# Exploring a minibinder for an Acidiphilium oxidoreductase domain protein

The starting design is a 71-residue minibinder that meets its target with two helices and the loop between them. The target is a pyridine nucleotide-disulphide oxidoreductase dimerisation domain-containing protein from Acidiphilium acidophilum. All structures and binding outcomes here are computed predictions, not measurements.

Target sequence: MNFHGVPYTVFTEPEIAWVGIDQPAALAAGLPAATTRYDYLTDSRAQIYGETDGFIKLVFDTSNGVLLGAQIAGLDAAQVIAPLALAVHAGTTATTLTEMVFPHPMITEGINKAARQFRP

Starting design: SLVRENRRLARRAFRVFVRSDSDMFIESALIEGDAMTVIRRIEREGPTERLERRLRRIKRRLKRLIRELEQ

Predicted complex (target, then binder):
């Protein structure tokens, strides 16, 4: 629980990264949690590089919309996890992530798109 | 070769892992990471008996991971 905002990266090819807790851990801790998922298959940047095996998964507390964690596998996962680590550290909500503008085409726009899927 | 075979298995496990929406995210990440660590060390420094034994163990873990993810 107190690993809040500390990201982890495995430099596989493609990379894998995560921060915070996943949905099973949240539910085991008694938190109501839901996930959203953005697939790299649909991502313009991943398509440009031909590296479309991947996803961004966000874990939200359904009671207040707070981002509890994120899991990323795919191209540039180590770079994409950095803003999510900040978001977890700051107690950022799905609303804020939905309102933010991310550069296009960059995989980080998938953060916004995944957050838009969250329905409280 | 053992290195090439492990690269193919690691990439296959990665694809299955990406598709599976599995609770095994961290376990999968650590097995993939172990594989790449050993592969890169062999590529940088050349194979040794110890490194090849580690890679054979990782090969078995990758095969097991694929089976578990596909269940």
């Amino acid at each position: 629980m107190n690993f809040h905002g500390v990201p982890y990266t495995v430099f596989t090819e493609p990379e894998i990264a995560w921060v915070g807790i996943d949905q099973p851990a949240a539910l085991a801790a008694g938190l109501p949690a839901a996930t959203t998922r953005y697939d790299y298959l649909t991502d313009s940047r991943a398509q440009i590089y031909g590296e479309t095996d991947g996803f961004i998964k966000l874990v939200f507390d359904t009671s207040n919309g707070v981002l509890l964690g994120a899991q990323i596998a795919g191209l540039d996962a180590a770079q994409v996890i950095a803003p999510l680590a900040l978001a977890v550290h700051a107690g950022t909500t799905a609303t804020t992530l939905t309102e933010m503008v991310f550069p296009h085409p960059m995989i980080t726009e998938g953060i916004n798109k995944a957050a838009r899927q969250f329905r409280p | 070769s053992l290195v090439r075979e492990n690269r193919r298995l690691a990439r296959r496990a990665f694809r299955v892992f990406v598709r599976s929406d599995s609770d095994m995210f961290i376990e999968s990440a650590l097995i993939e990471g172990d594989a790449m660590t050993v592969i890169r060390r062999i590529e940088r420094e050349g194979p040794t008996e110890r490194l090849e034994r580690r890679l054979r163990r990782i090969k078995r873990r990758l095969k097991r991971l694929i089976r578990e993810l596909e269940q």

Binder F14, F17 and V18 in helix 1 and F25, I26 and A29 in helix 2 cover a largely hydrophobic patch that includes target I16, W18 and F55. Around it, binder R7 and R40 form salt bridges with target E13, binder R11 with target D53, and binder D21 with target K57. Each step alters the current lead, the best design so far, and is compared with it.

## 1. M36Y

Does M36Y damage predicted binding to the target? It doesn't; predicted binding improves, and this variant becomes the current lead.

In helix 2, methionine rests against target loop residues T12 and E13. Tyrosine keeps that packing and adds a hydrogen bond to the E13 backbone. An exposed loop plausibly suits a side chain that offers both a broad ring and a polar tip.

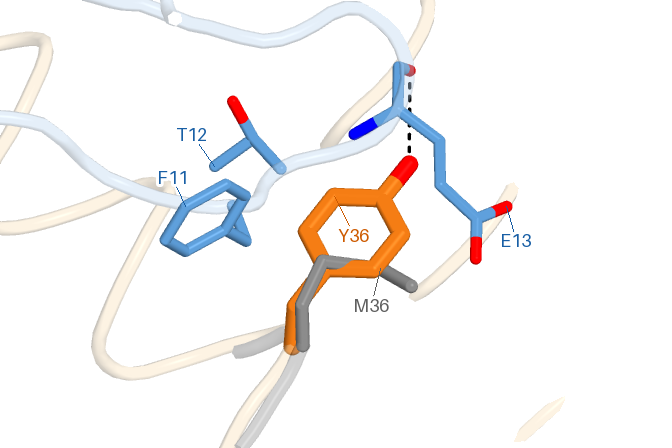
M36Y beside target F11, T12 and E13, with the old side chain gray, the new one orange and target residues blue. Throughout, dashed lines are the polar contacts of just the one model drawn; the text follows the consensus of the predictions, so the two can differ.

## 2. D21Q and A29W

Is a variant with D21Q and A29W worth synthesizing, if the goal is tighter predicted binding? No, it is expected to bind far worse.

Before the change, binder D21 in the loop pairs with target K57, and A29 in helix 2 sits against target I16 and W18. The variant cannot be placed reliably, so its contacts are unknown. Tryptophan may be too bulky for alanine's space, but a charge is lost at the same time.

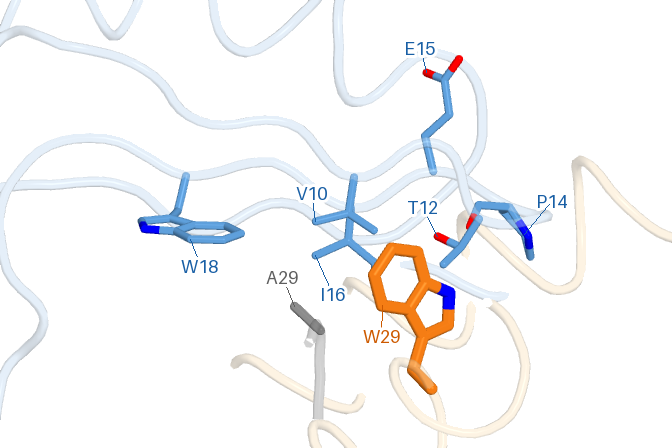
A29W laid onto the earlier design's pose, with target V10, T12, P14, E15, I16 and W18.

## 3. F25N

Is the binder expected to bind better with F25N? No, it is predicted to bind far worse.

This helix 2 phenylalanine nestles among target I16, A17, W18, F55, Q71 and I72, where asparagine finds no lasting contact. Binder M24 moves against target I16 and Q71, while binder D21 loses target K57 and binder E32 loses target I16. A small polar group seems unable to replace a ring in this largely hydrophobic site.

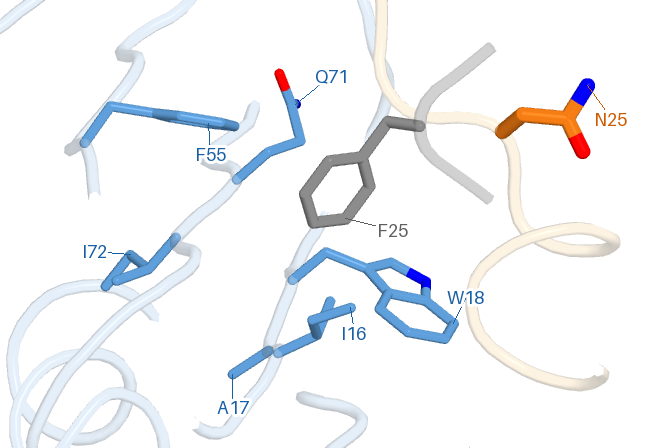
F25N among target I16, A17, W18, F55, Q71 and I72.

## 4. F17N and E32M

How do F17N and E32M affect the bound state? They are predicted to stabilise it, and both enter the current lead.

Binder F17 in helix 1 lies against target F55, and E32 in helix 2 against target T12 and I16. Their replacements only graze those residues, so the contacts don't explain the gain. Removing a charge beside hydrophobic I16 might help, but neither substitution is tested alone.

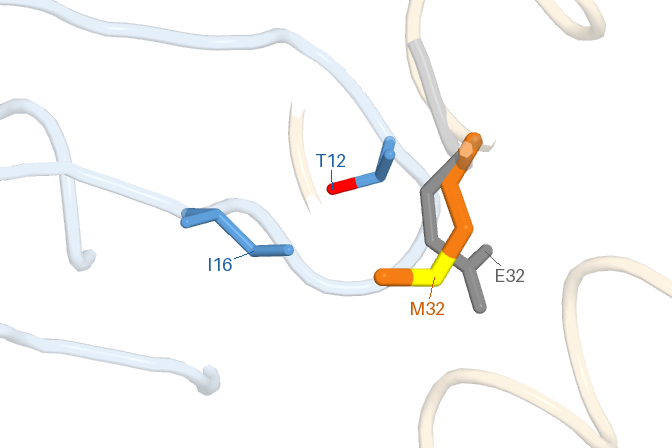
E32M beside target T12 and I16.

## 5. F25Y and A29F

Are F25Y and A29F likely to reinforce the interaction? No, they are predicted to undermine it severely.

The pose shifts. Binder F29 reaches beyond alanine's partners, target I16 and W18, into the site that F25 held, including target F55, Q71 and I72. Binder Y25 leaves I16, W18 and I72 and hydrogen-bonds to target K57.

Binder I26 gains contacts with target I21 and D22, but the salt bridges from binder R7 and D21 disappear, as does Y36's packing on target E13. The two rings may be competing for one site.

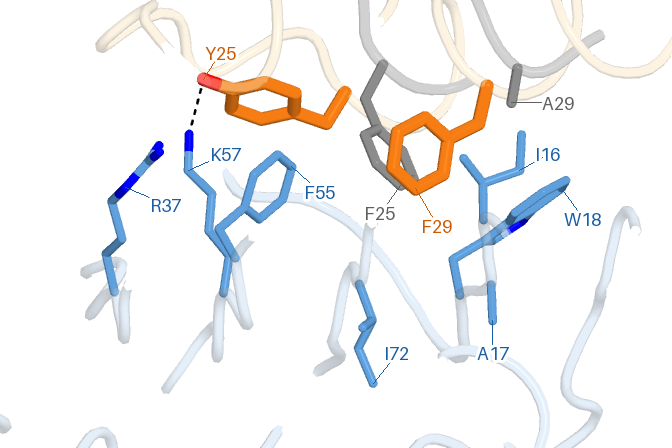
F25Y and A29F with target I16, A17, W18, R37, F55, K57 and I72.

## 6. V18L

Does V18L damage modelled binding? It does; predicted binding suffers.

Like valine, leucine at this helix 1 position lies against target D53, G54 and F55 and keeps a backbone hydrogen bond to target R37. However, binder F25 loses touch with target I72. The longer side chain may hold the binder slightly out of its seat.

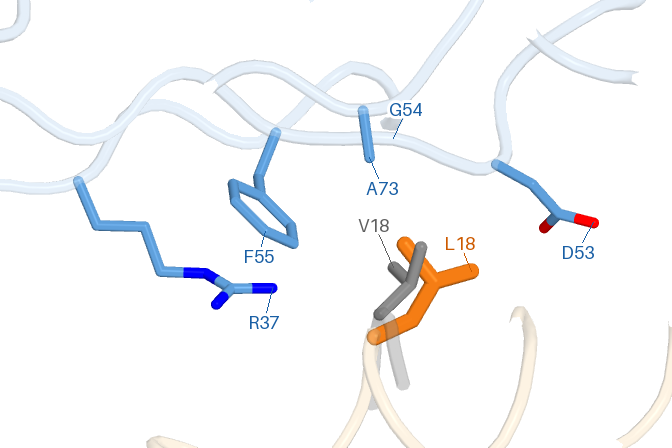
V18L with target R37, D53, G54, F55 and A73.

## 7. V18Y and A29S

Judging by predicted affinity, would V18Y with A29S be worth making? No, the expected binding is far worse.

Binder Y18 keeps target R37, G54 and F55, gives up packing on D53 and hydrogen-bonds to target D39. Serine retains alanine's contacts with target I16 and W18, while binder F25 again loses target I72. Bulk at position 18, a hydroxyl against hydrophobic surface at 29, or both could be responsible.

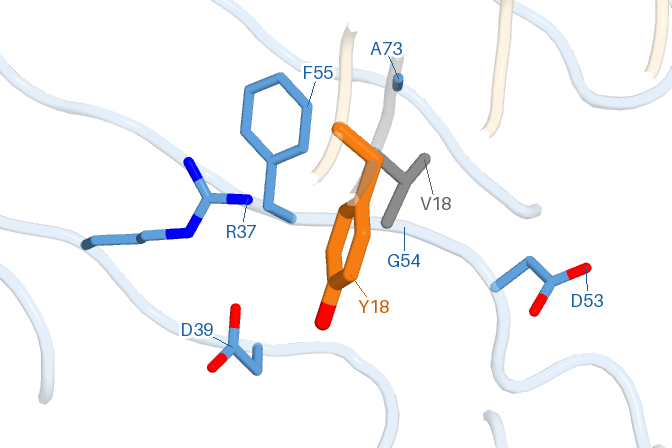
V18Y with target R37, D39, D53, G54, F55 and A73.

## 8. V18Q and D23E

Are V18Q and D23E expected to make the binder bind better? No, the prediction is worse.

Glutamine keeps valine's contacts with target R37, D53 and F55 and hydrogen-bonds to the target G54 backbone. In the binder loop, E23 settles against target P24, which aspartate only brushes. Yet binder D21 loses its salt bridge to target K57. Crowding at position 18 is again a possible cause, though this pair doesn't isolate it.

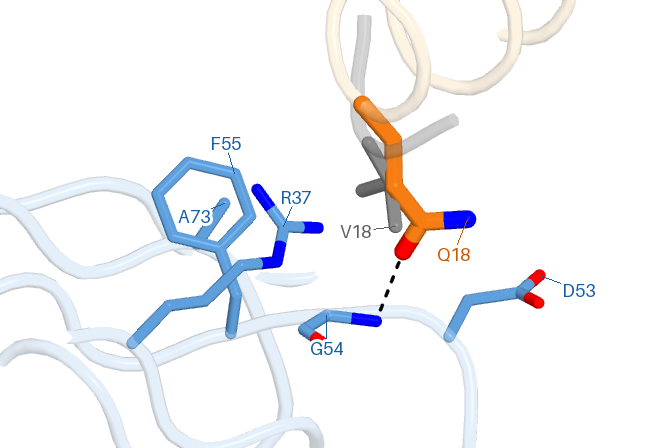
V18Q with target R37, D53, G54, F55 and A73.

## 9. N17M

What does N17M do to the bound state? It stabilises the modelled complex and joins the current lead.

Asparagine in helix 1 makes only glancing contact with target F55, whereas methionine reaches target I16. Binder R19 also gains a salt bridge with target D53. A flexible, nonpolar chain may fit this edge of the patch more readily than a short amide does.

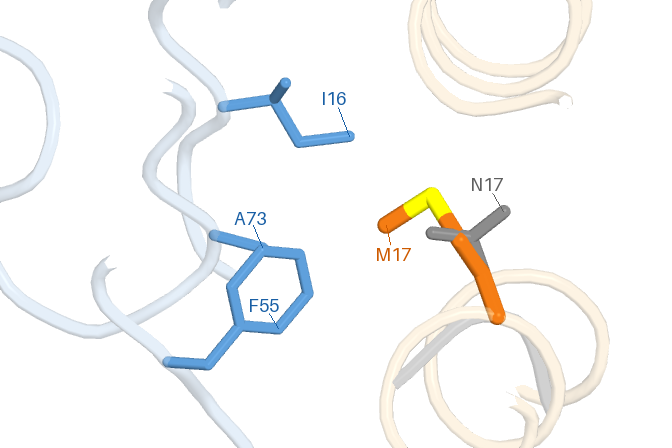
N17M with target I16, F55 and A73.

## 10. D21T

Is the interaction likely to be reinforced by D21T? No, it is expected to be left as is, and the current lead stands.

The loop aspartate now forms salt bridges with target R37 and K57, and threonine holds neither. Such exposed ion pairs may contribute little, because water competes for their charges.

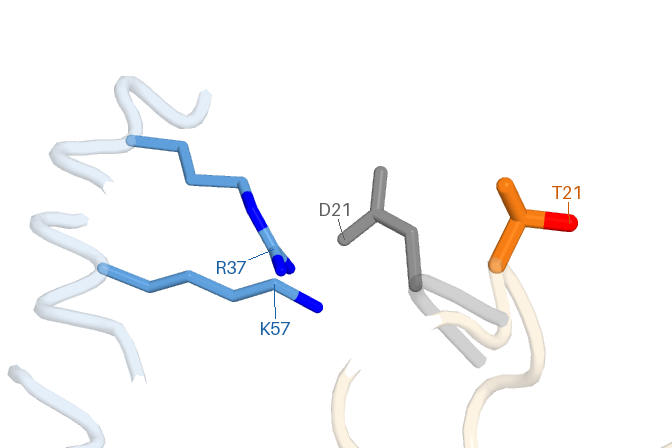
D21T beside target R37 and K57.

## 11. I26V

Is I26V predicted to harm binding? It isn't; computed binding holds steady, and the lead keeps isoleucine.

Both side chains lean on target W18 from helix 2. The shorter valine apparently supplies enough hydrophobic surface for this contact.

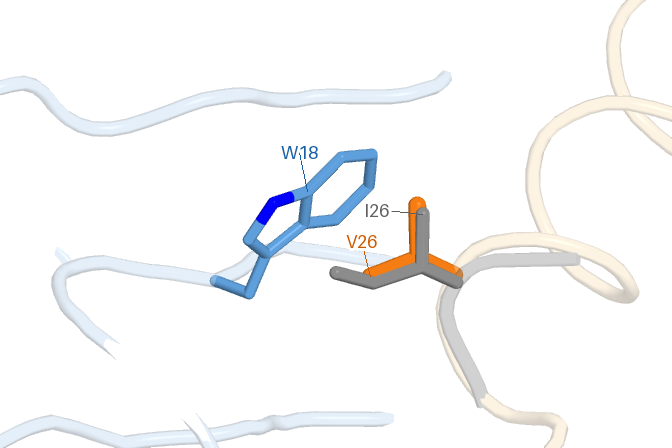
I26V beside target W18.

## 12. D23E

Is D23E by itself worth synthesizing on the strength of its computed affinity? Probably not; predicted binding looks unchanged, so the lead stays.

Either acid in the binder loop rests against target P24. Binder R19 loses its bridge to target D53, and binder A29 loses target W18, without evident cost. This points toward V18Q as the liability in step 8, although the lead has changed since then.

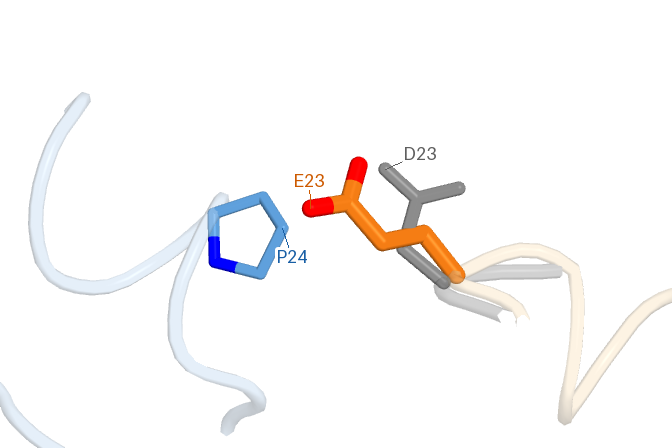
D23E beside target P24.

## 13. V18A

Does the modelled binder bind better with V18A? No, it is predicted to bind about the same, and valine stays.

Alanine keeps the backbone hydrogen bond to target R37 and the packing on F55, but loses G54. Binder D21 also lets go of target R37. Since every larger replacement appears in a poorer design, this position seems to tolerate shrinking better than growing.

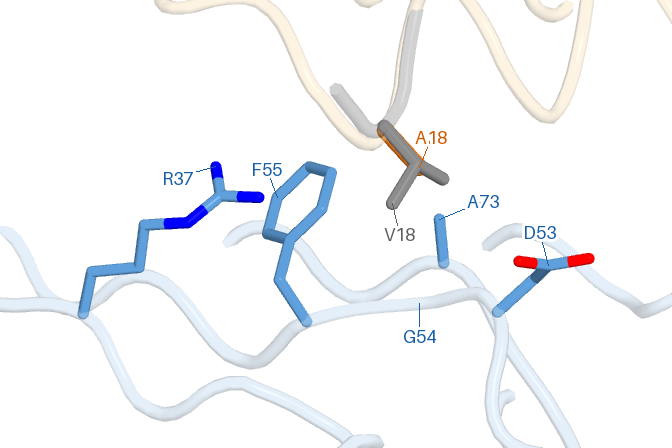
V18A with target R37, D53, G54, F55 and A73.

## 14. L30M

How does L30M affect the bound state? In the model it is essentially unaltered, and the substitution is not kept.

Leucine in helix 2 just skims target W18, and methionine skims both W18 and target V10. The position is probably too peripheral for this exchange of nonpolar chains to matter.

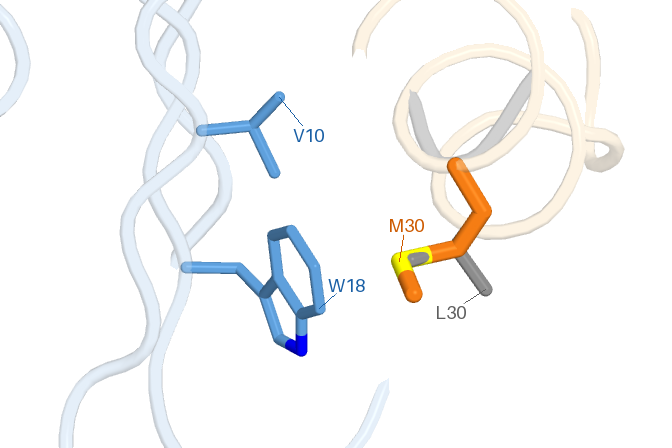
L30M near target V10 and W18.

## 15. R11Q

Is R11Q likely to strengthen the interaction? No, it is predicted to make little difference, and the lead is unchanged.

In the current lead, this helix 1 arginine pairs with target E13, while glutamine has no regular partner. Binder R7 and R40 also pair with E13, which may make R11 redundant.

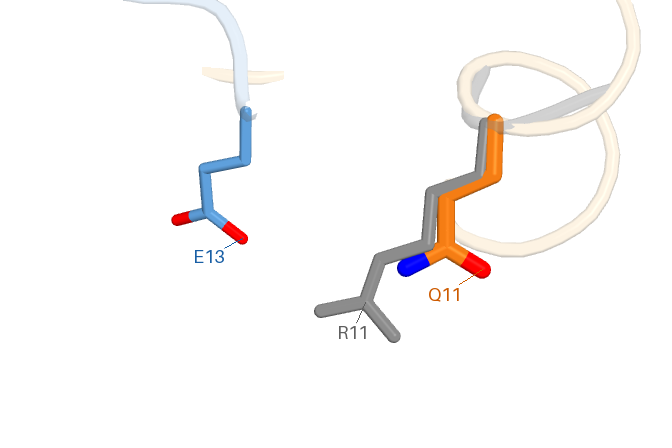
R11Q near target E13.

## 16. S20K

Does S20K damage computed binding? It doesn't; predicted binding stays level, and the lead retains serine.

Neither side chain engages the target consistently from the end of helix 1. Nearby, binder D21 gains packing on target R37 and binder R19 loses its bridge to target D53. The added charge probably faces solvent.

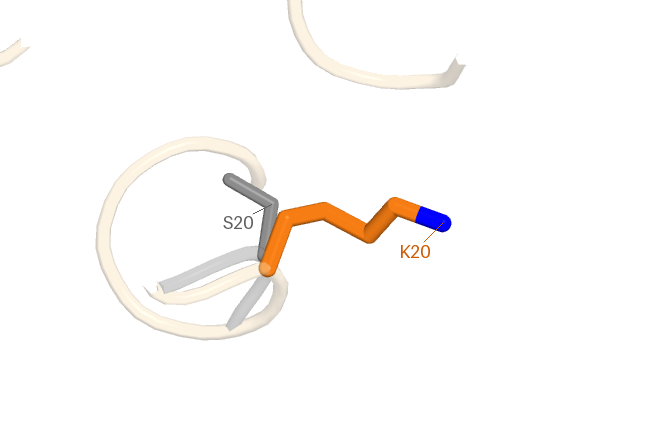
S20K, with no target residue close enough to be drawn.

## 17. I26Y

Is I26Y worth making for a gain in predicted affinity? Probably not; expected binding is about the same, so it is not carried forward.

From helix 2, tyrosine keeps isoleucine's contact with target W18 and extends to target D22 and Q71. Together with the valine result, this suggests a roomy position where extra contact with polar surface adds little.

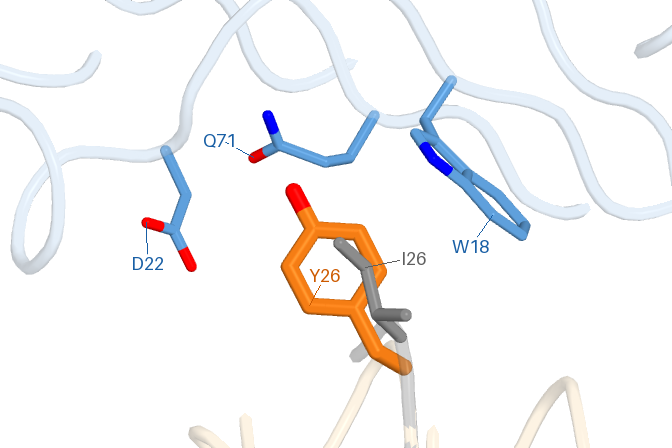
I26Y with target W18, D22 and Q71.

## 18. F14Q

Is F14Q expected to give better binding? No, the predicted binding is worse.

The helix 1 phenylalanine covers target P14, I16, D53 and A73. Glutamine packs only against I16 and hydrogen-bonds to the P14 backbone, while binder M17 loses its own contact with I16. The new polar bond apparently cannot repay the lost hydrophobic packing.

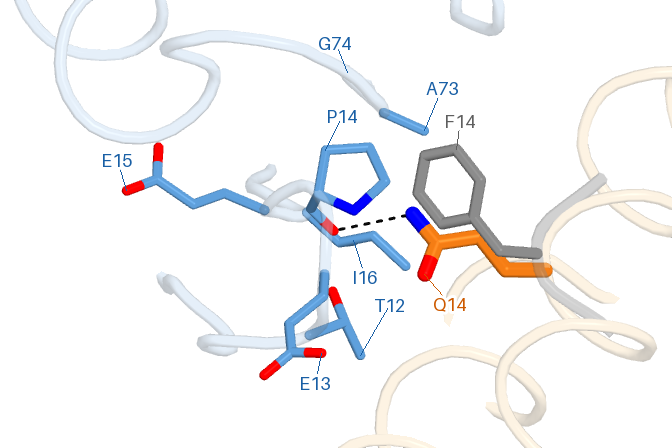
F14Q with target T12, E13, P14, E15, I16, A73 and G74.

## What this target wants from a binder

The best design is the lead from step 9, which differs from the start by F17M, E32M and M36Y. It is predicted to bind far better than the starting design, with a confidently modelled interface.

Final design: SLVRENRRLARRAFRVMVRSDSDMFIESALIMGDAYTVIRRIEREGPTERLERRLRRIKRRLKRLIRELEQ

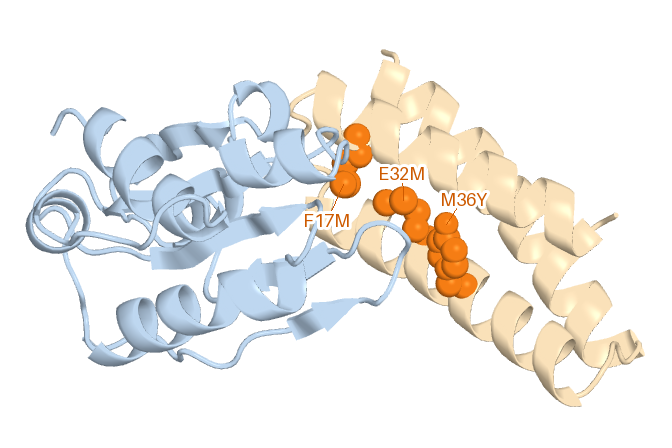
The whole final complex, with the target pale blue, the binder pale orange and side chains that differ from the start as orange spheres.

The predictions favor a hydrophobic centre built on binder F25, among target I16, W18 and F55, and binder F14, over target P14, I16 and A73. Polar replacements weaken predicted binding at both, especially at 25.

Around that centre, they favor methionine over asparagine at binder position 17 and tyrosine at 36, against target T12 and E13. The tyrosine's hydrogen bond does not persist in the final model, so its packing may matter more. Methionine at 32 is supported only as part of a pair.

In the models, binder position 18 does best with a small side chain, valine or alanine. Alanine is also the safer choice at 29, although its replacements are only tested alongside other substitutions. Positions 11, 20, 21, 23, 26 and 30 tolerate the single changes tried, even where salt bridges are lost.

The predictions argue against enlarging positions 18 and 29, and against trading the central rings' packing for polar contacts.